Engineer: What surface does this nanobody cover on its target, a bacterial ribosomal subunit interface protein?

Target: MSRLKINFETPQFTADKSLLDYISIKLAKAENYFDNIQSIDVYLKLENAGQIKDKQVDLKLRVPGKTLLASGADKSFEAAYDQAAGGLKKQILKYKERLRVSK

Starting nanobody: QVQLQESGGGLVQAGGSLRLSCAASGSLRNVVVMGWYRQAPGKEREFVAAITRSGLTDYADSVKGRFTISRDNAKNTVYLQMNSLKPEDTAVYYCAVLRRGPTLERYWGQGTQVTVSS

Modelled complex:
């Protein structure tokens, strides 16, 4: 049994259940990349500048010895999440490569 | 505490089908995702399929179109229908659930062996 601390931060609104479920199933898929994920913070924000892509997602992933950060912005939170998660995956792969080399 | 019991694994010829079941019991309040992972000898565990309580599904690219996940909320059971099986699908298949509380808790079953012969 493992525990992953996931926090959702929505400072400007209440996220609906379907959005939270979308993110949860995608996080379940993503764990293949790392065994020692300690926590993840998911920040869901609205940008007020009248932008078409006004939904922003920031991901903060804590792993042993490091915190990884990625962001995305799009017309929907689901698409913004996907963009942020893609960036985070690249960072996770680089982190794992550094661990393998430094042994 | 969540307990998971997989069943339905076995030996099958390539092109064949199997249906895996996973019955969940215990503290099932706030279970948000149920799913399947698999691990072949010498490989890392990989995601296969997952389903949310609302019916949203996701699949690994390698199984999309061949595998179907479903759930029976009354029985707290998730199913994986595996069609057009290939030798590459040979692995131990693990049921998993994600439960949302103060932390997201993941619970694993013991695993069921699926072997696909050529």

Analyst: One face of a helix, around D21 to N32, and the neighbouring N-terminal stretch. The binder's CDR2 and framework lie against the helix, while CDR3 reaches target R3 to I6. Numbering is sequential along each chain, with no antibody scheme. All structures and binding outcomes here are computed, not measured.

Engineer: The first candidate has I51->E and E105->T. Binder I51 grazes target I25, and E105 forms a salt bridge with target R3. What is the net effect on binding?

Analyst: Essentially none is predicted, so the starting design stays. E51 still grazes I25, and T105 touches R3 without the salt bridge, which suggests that charge pair is dispensable.

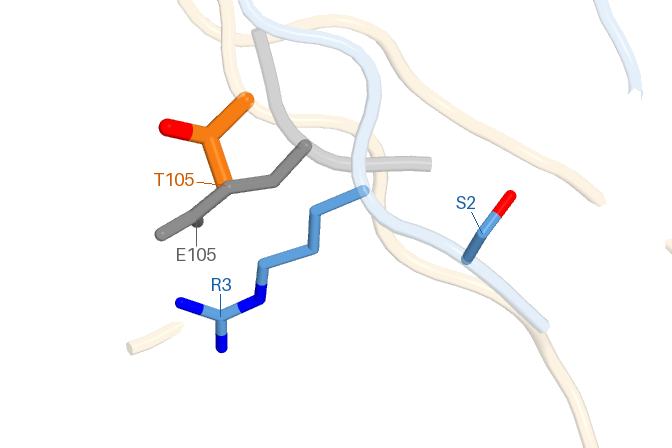
E105->T near target S2 and R3, with the old side chain gray, the new one orange and target residues blue. Throughout, dashed lines are the polar contacts of just the one model drawn; the discussion ignores those that don't recur across predictions.

Engineer: Binder A50 rests against target I25. Would ordering A50->P give me a better binder?

Analyst: No, a far worse one by prediction, with no reliable placement on the target. Proline removes a backbone NH and restricts the chain, so it may distort the strand that faces I25.

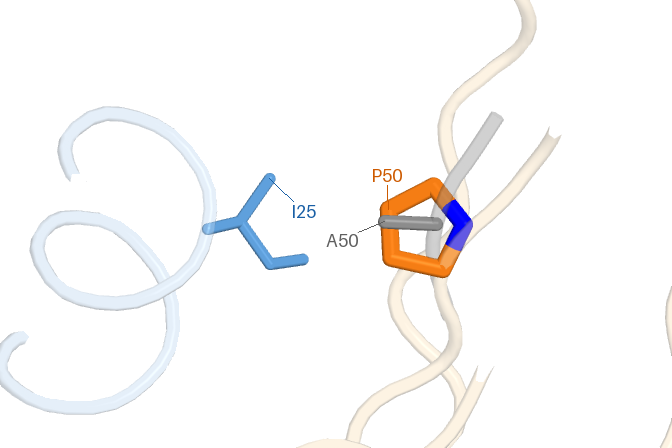
A50->P beside target I25.

Engineer: Binder D58 touches target I25 and K29 and forms salt bridges with K26 and K29. Does D58->E improve complementarity?

Analyst: Yes, predicted binding improves, making this the best design so far. E58 keeps those interactions and also lies against K26. Its extra methylene probably lets the acid reach the lysines more comfortably. Elsewhere, binder Y37 gains a hydrogen bond to target E31, and binder R100 meets L20 and pairs with D21.

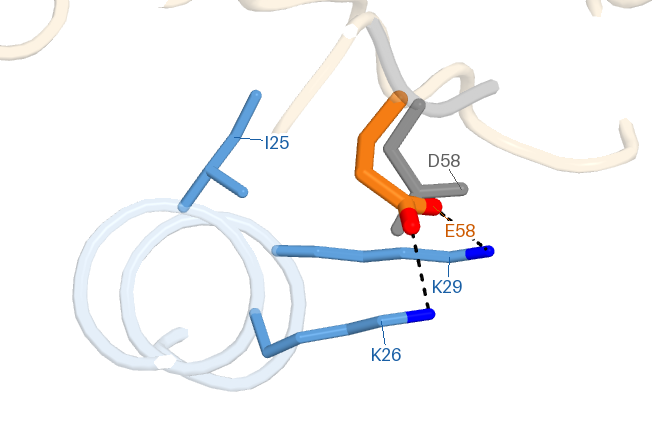
D58->E among target I25, K26 and K29.

Engineer: Good or bad for binding: A50->I with R106->M? Binder A50 contacts target I25, and R106 pairs with target E31.

Analyst: Very bad in the prediction, which yields no trustworthy complex. Isoleucine may crowd I25, and methionine cannot form the salt bridge, but this candidate doesn't separate the two.

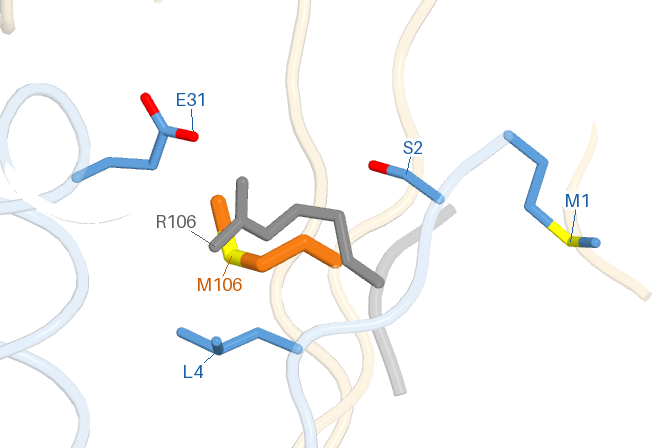
R106->M near target M1, S2, L4 and E31.

Engineer: Do A50->L and I51->R make it a weaker binder? Both original residues face target I25, though I51 only skims it.

Analyst: Yes, it is predicted to be far weaker, again without a dependable pose. R51 could contribute, but proline, isoleucine and leucine at 50 all accompany large losses. I infer that there is little room there beyond alanine's methyl group.

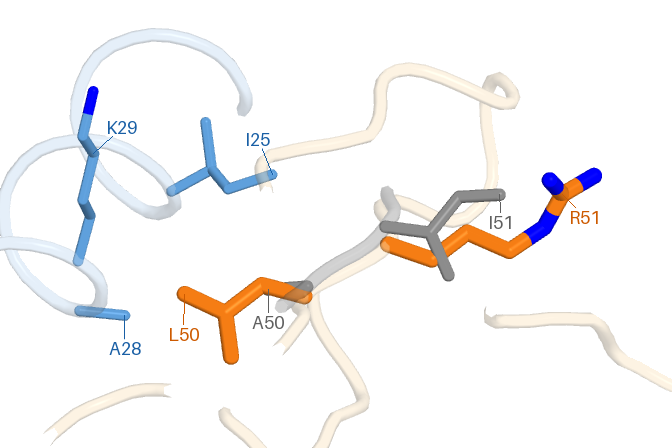
A50->L and I51->R near target I25, A28 and K29.

Engineer: Take V31->I with L98->F. Binder V31 has no consistent target contact, and L98 brushes target S24 and A28. What is the net effect?

Analyst: A predicted gain, and both mutations join the best design so far. F98 settles against A28, binder L104 gains contact with S24, and I31 still has no steady partner. The ring plausibly fills space above the small alanine, although neither mutation is tested alone.

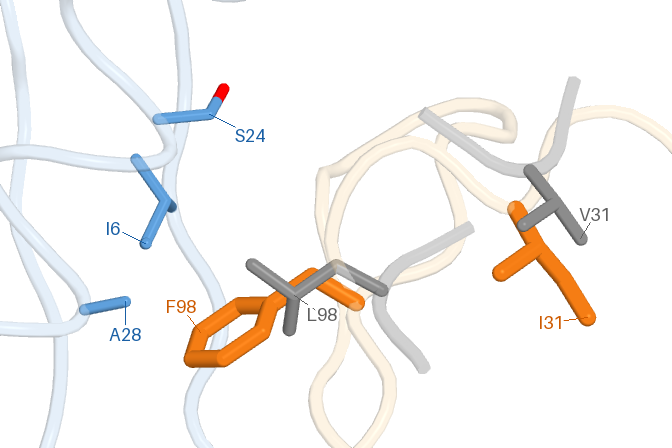
L98->F and V31->I, with target I6, S24 and A28.

Engineer: Binder T52 touches target D21 and I25, and L56 touches Y22. Would ordering T52->V with L56->R get me a better binder?

Analyst: No, an equivalent one is expected, so neither is kept. Both new residues have the same partners as before. Valine resembles threonine in shape, and arginine's long stem can probably lie against tyrosine much as leucine does.

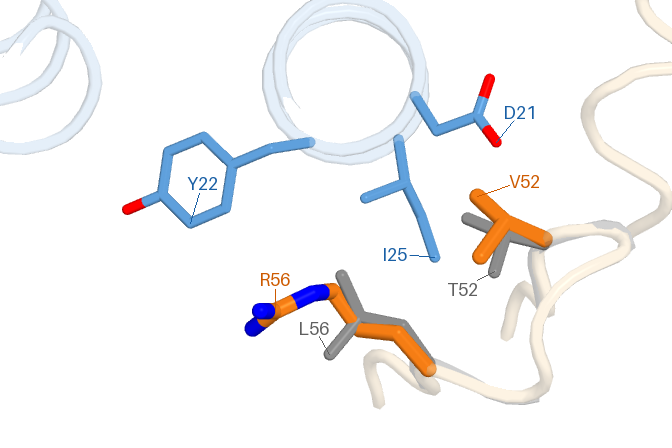
T52->V and L56->R beside target D21, Y22 and I25.

Engineer: Binder F98 covers target A28, while T103 lightly touches I6 and N7. Do F98->L and T103->N improve the fit?

Analyst: No, modelled binding worsens. L98 merely brushes S24, and N103 stays as marginal as threonine. Binder L104 loses S24, and V32 loses D21. That supports a role for the ring at 98, though N103 may share responsibility.

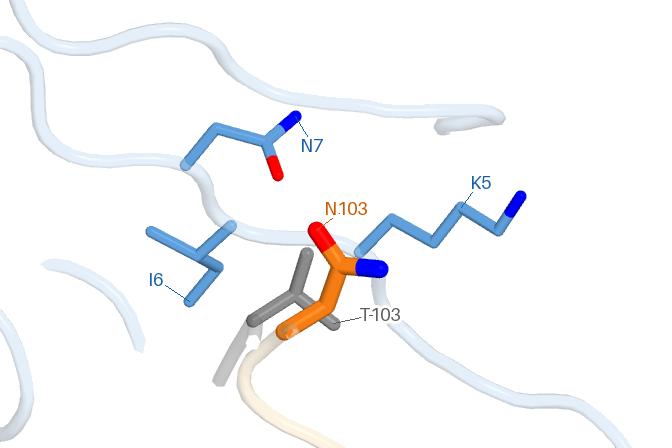
T103->N near target K5, I6 and N7.

Engineer: Binder R53 has a salt bridge to target D21, and E105 has one to R3. Are R53->W and E105->M good or bad?

Analyst: Bad for predicted binding. W53 only grazes K17, and M105 touches R3 with no charge pairing. Binder T103 gains K5, but V32 loses D21, and R100 comes near the similarly charged K17. Since the earlier loss of E105 looks harmless, position 53 is the likelier cause.

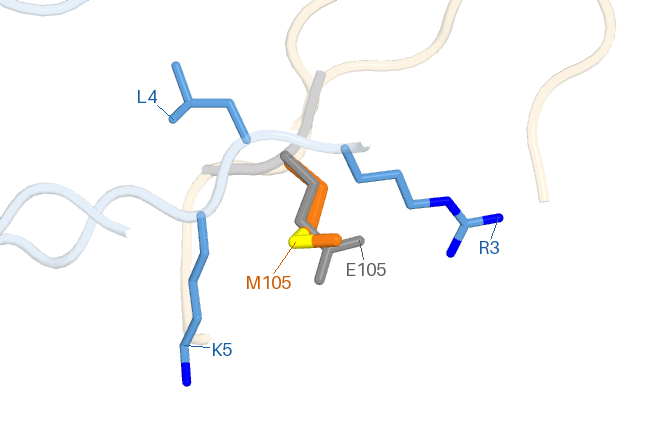
E105->M beside target R3, L4 and K5.

Engineer: What about E58->W with L104->F? Binder E58 pairs with target K26 and K29 and touches I25. L104 contacts I6, F8 and S24, with a backbone hydrogen bond to I6. Is this a weaker binder?

Analyst: Yes, much weaker as modelled, and no convincing pose emerges. Tryptophan removes the acid facing the lysines, while phenylalanine may overfill the space between strand and helix. Either could account for it.

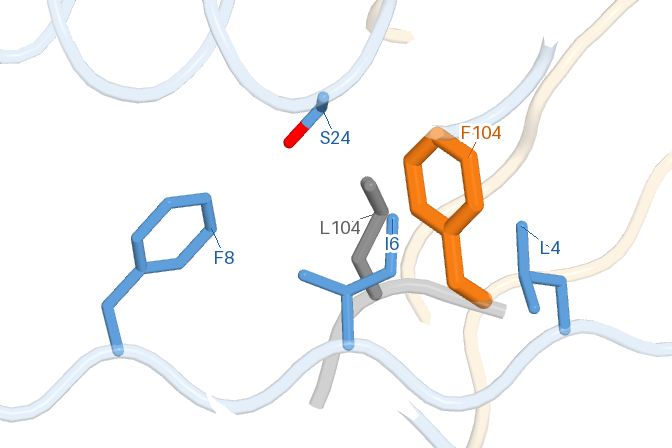
L104->F among target L4, I6, F8 and S24.

Engineer: Binder T57 skims target I25, and T103 skims I6 and N7. What is the net effect of T57->I with T103->S?

Analyst: A net gain in computed binding, so both are carried forward. I57 remains peripheral, S103 now rests against target K5, and binder E105 loses its salt bridge to R3. Smaller serine may let the loop sit closer, while isoleucine may favor its own strand's shape. The contacts don't settle which matters.

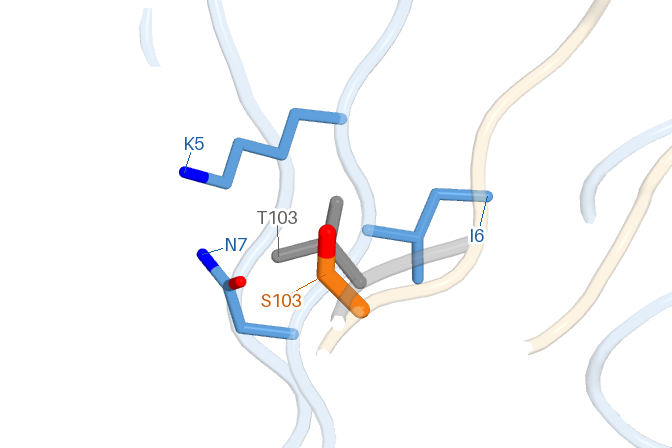
T103->S beside target K5, I6 and N7.

Engineer: Binder R100 touches target L20 and pairs with D21. R106 pairs with E31, touches L4 and bonds to it backbone to backbone. Would I get a better binder by ordering R100->L with R106->Q?

Analyst: Yes, a better one is predicted, and it becomes the best design so far. L100 only brushes F8 and L20. Q106 keeps the L4 contacts and adds a side-chain hydrogen bond to that residue's backbone. Binder T52 and R53 close in on D21, while E44 loses its salt bridge to target K96. Better attachment to L4 and less positive charge near this lysine-rich target may outweigh the lost salt bridges, but the mutations come as a pair.

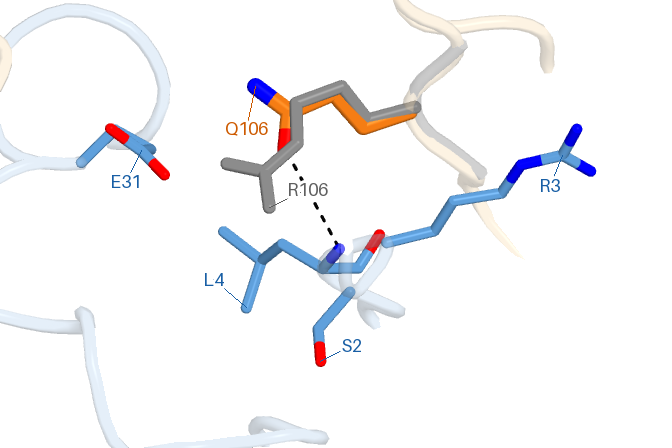
R106->Q near target S2, R3, L4 and E31.

Engineer: Binder R53 now lies against target K17 and D21, pairing with the acid despite the lysine's like charge. Does R53->W alone improve complementarity?

Analyst: No, predicted binding worsens. W53 keeps K17 but loses D21. Binder L100 gains F8, yet F98 loses I6, S103 loses K5, and Q106 loses its backbone-to-backbone bond with L4. The arginine's hold on D21 seems to help seat the whole binder.

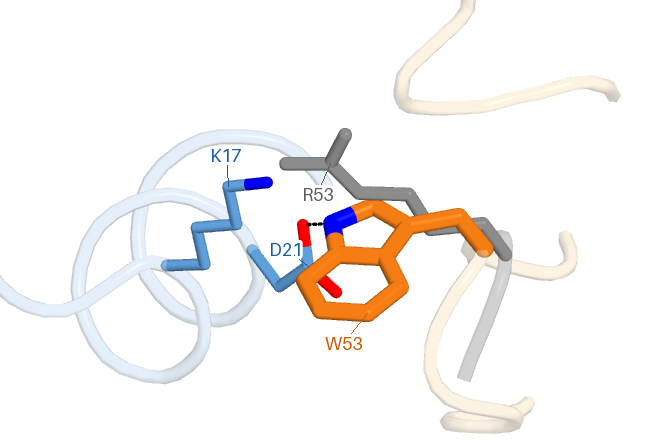
R53->W beside target K17 and D21.

Engineer: Binder I51 grazes target I25, and Q106 bonds to L4 through both backbone and side chain. Good or bad: I51->V with Q106->M?

Analyst: Neither, by prediction, so the best design so far stands. V51 still grazes I25. M106 keeps the backbone bond and touches E31, while binder E58 loses some contact with K26. Glutamine's extra bond thus looks optional, and methionine's tolerance here points toward A50->I in the earlier loss.

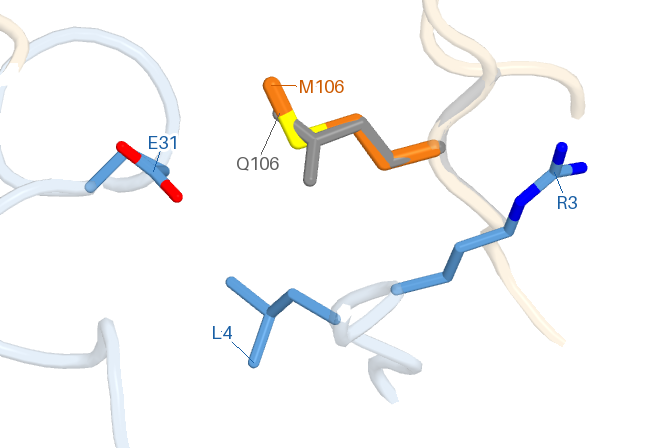
Q106->M near target R3, L4 and E31.

Engineer: Binder T52 contacts target D21 and I25, and R53 contacts K17 and pairs with D21. Do T52->I and R53->H weaken binding?

Analyst: Yes, greatly, in the prediction. I52 keeps its partners, but H53 has no lasting contact. Binder Q106 shifts its backbone bonding from L4 to S2, F98 loses I6, and W108 loses M1. Histidine is shorter and mostly neutral, so it probably cannot hold D21, though the bulkier I52 may contribute.

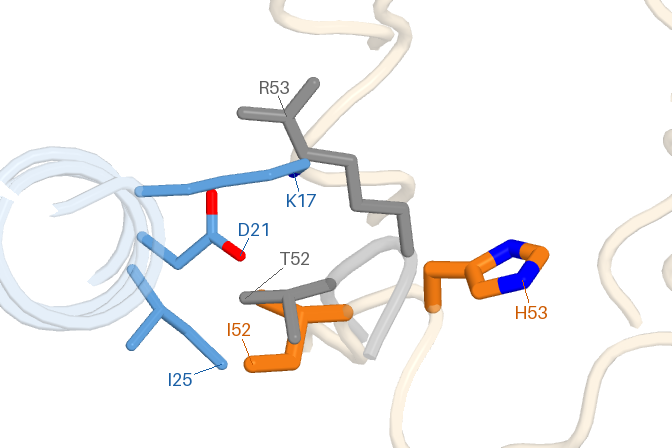
T52->I and R53->H near target K17, D21 and I25.

Engineer: Binder E58 sits against target I25, K26 and K29, and Y107 against R3. What is the net effect of E58->W with Y107->W?

Analyst: A large predicted loss, with no credible pose. W58 now accompanies such a loss with different partner mutations, which implicates replacing the acid with a bulky ring. The effect of W107 remains unknown.

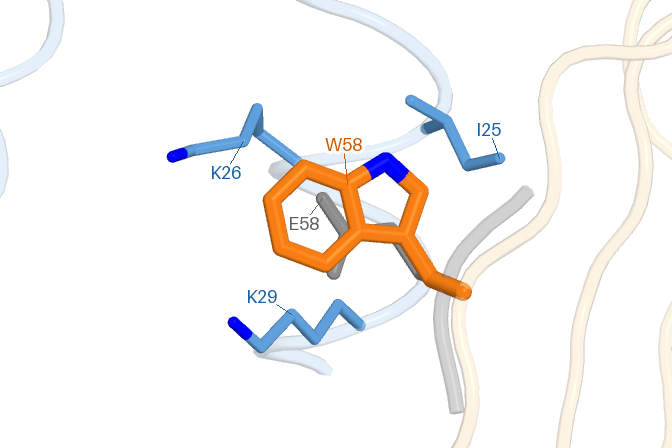
E58->W among target I25, K26 and K29.

Engineer: Binder R53 pairs with target D21, and E58 with K26 and K29. Would ordering R53->N with E58->Y give me a better binder?

Analyst: No, a far worse one is expected, and its placement is uncertain. Both charges disappear, which probably releases both ends of CDR2's grip on the helix. Their separate shares can't be assigned.

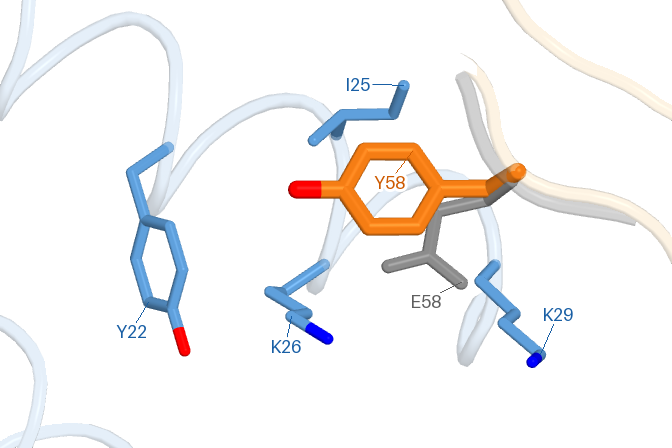
E58->Y near target Y22, I25, K26 and K29, with the variant laid onto the earlier design's pose.

Engineer: Which design is best overall?

Analyst: The one carrying V31->I, T57->I, D58->E, L98->F, R100->L, T103->S and R106->Q. It is predicted to bind far better than the start, with moderate confidence in the modelled interface.

Final nanobody: QVQLQESGGGLVQAGGSLRLSCAASGSLRNIVVMGWYRQAPGKEREFVAAITRSGLIEYADSVKGRFTISRDNAKNTVYLQMNSLKPEDTAVYYCAVFRLGPSLEQYWGQGTQVTVSS

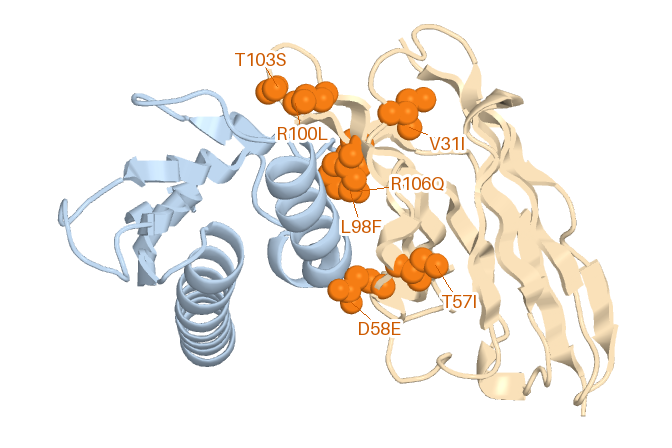
The whole final complex, with the target pale blue, the binder pale orange and side chains that differ from the start as orange spheres.

Engineer: So what does this target want from a binder?

Analyst: Along the helix, the predictions favor an acid at binder 58, preferably glutamate, for target K26 and K29, arginine at 53 for D21, and small alanine at 50 against I25. Framework Y37 and F47 cover the region from A28 to E31 in both the starting and final designs.

In CDR3, they favor F98 against target L4, I6 and A28, serine at 103 beside K5, and retaining L104 against I6, F8 and S24, although that evidence comes from paired mutations. The backbones of binder 104 and 106 bond to target I6 and L4, and glutamine or methionine serves at 106. Salt bridges from 100, 105 and 106 appear dispensable.

The predictions argue against proline or larger side chains at 50, aromatic rings at 58, and giving up the arginine at 53.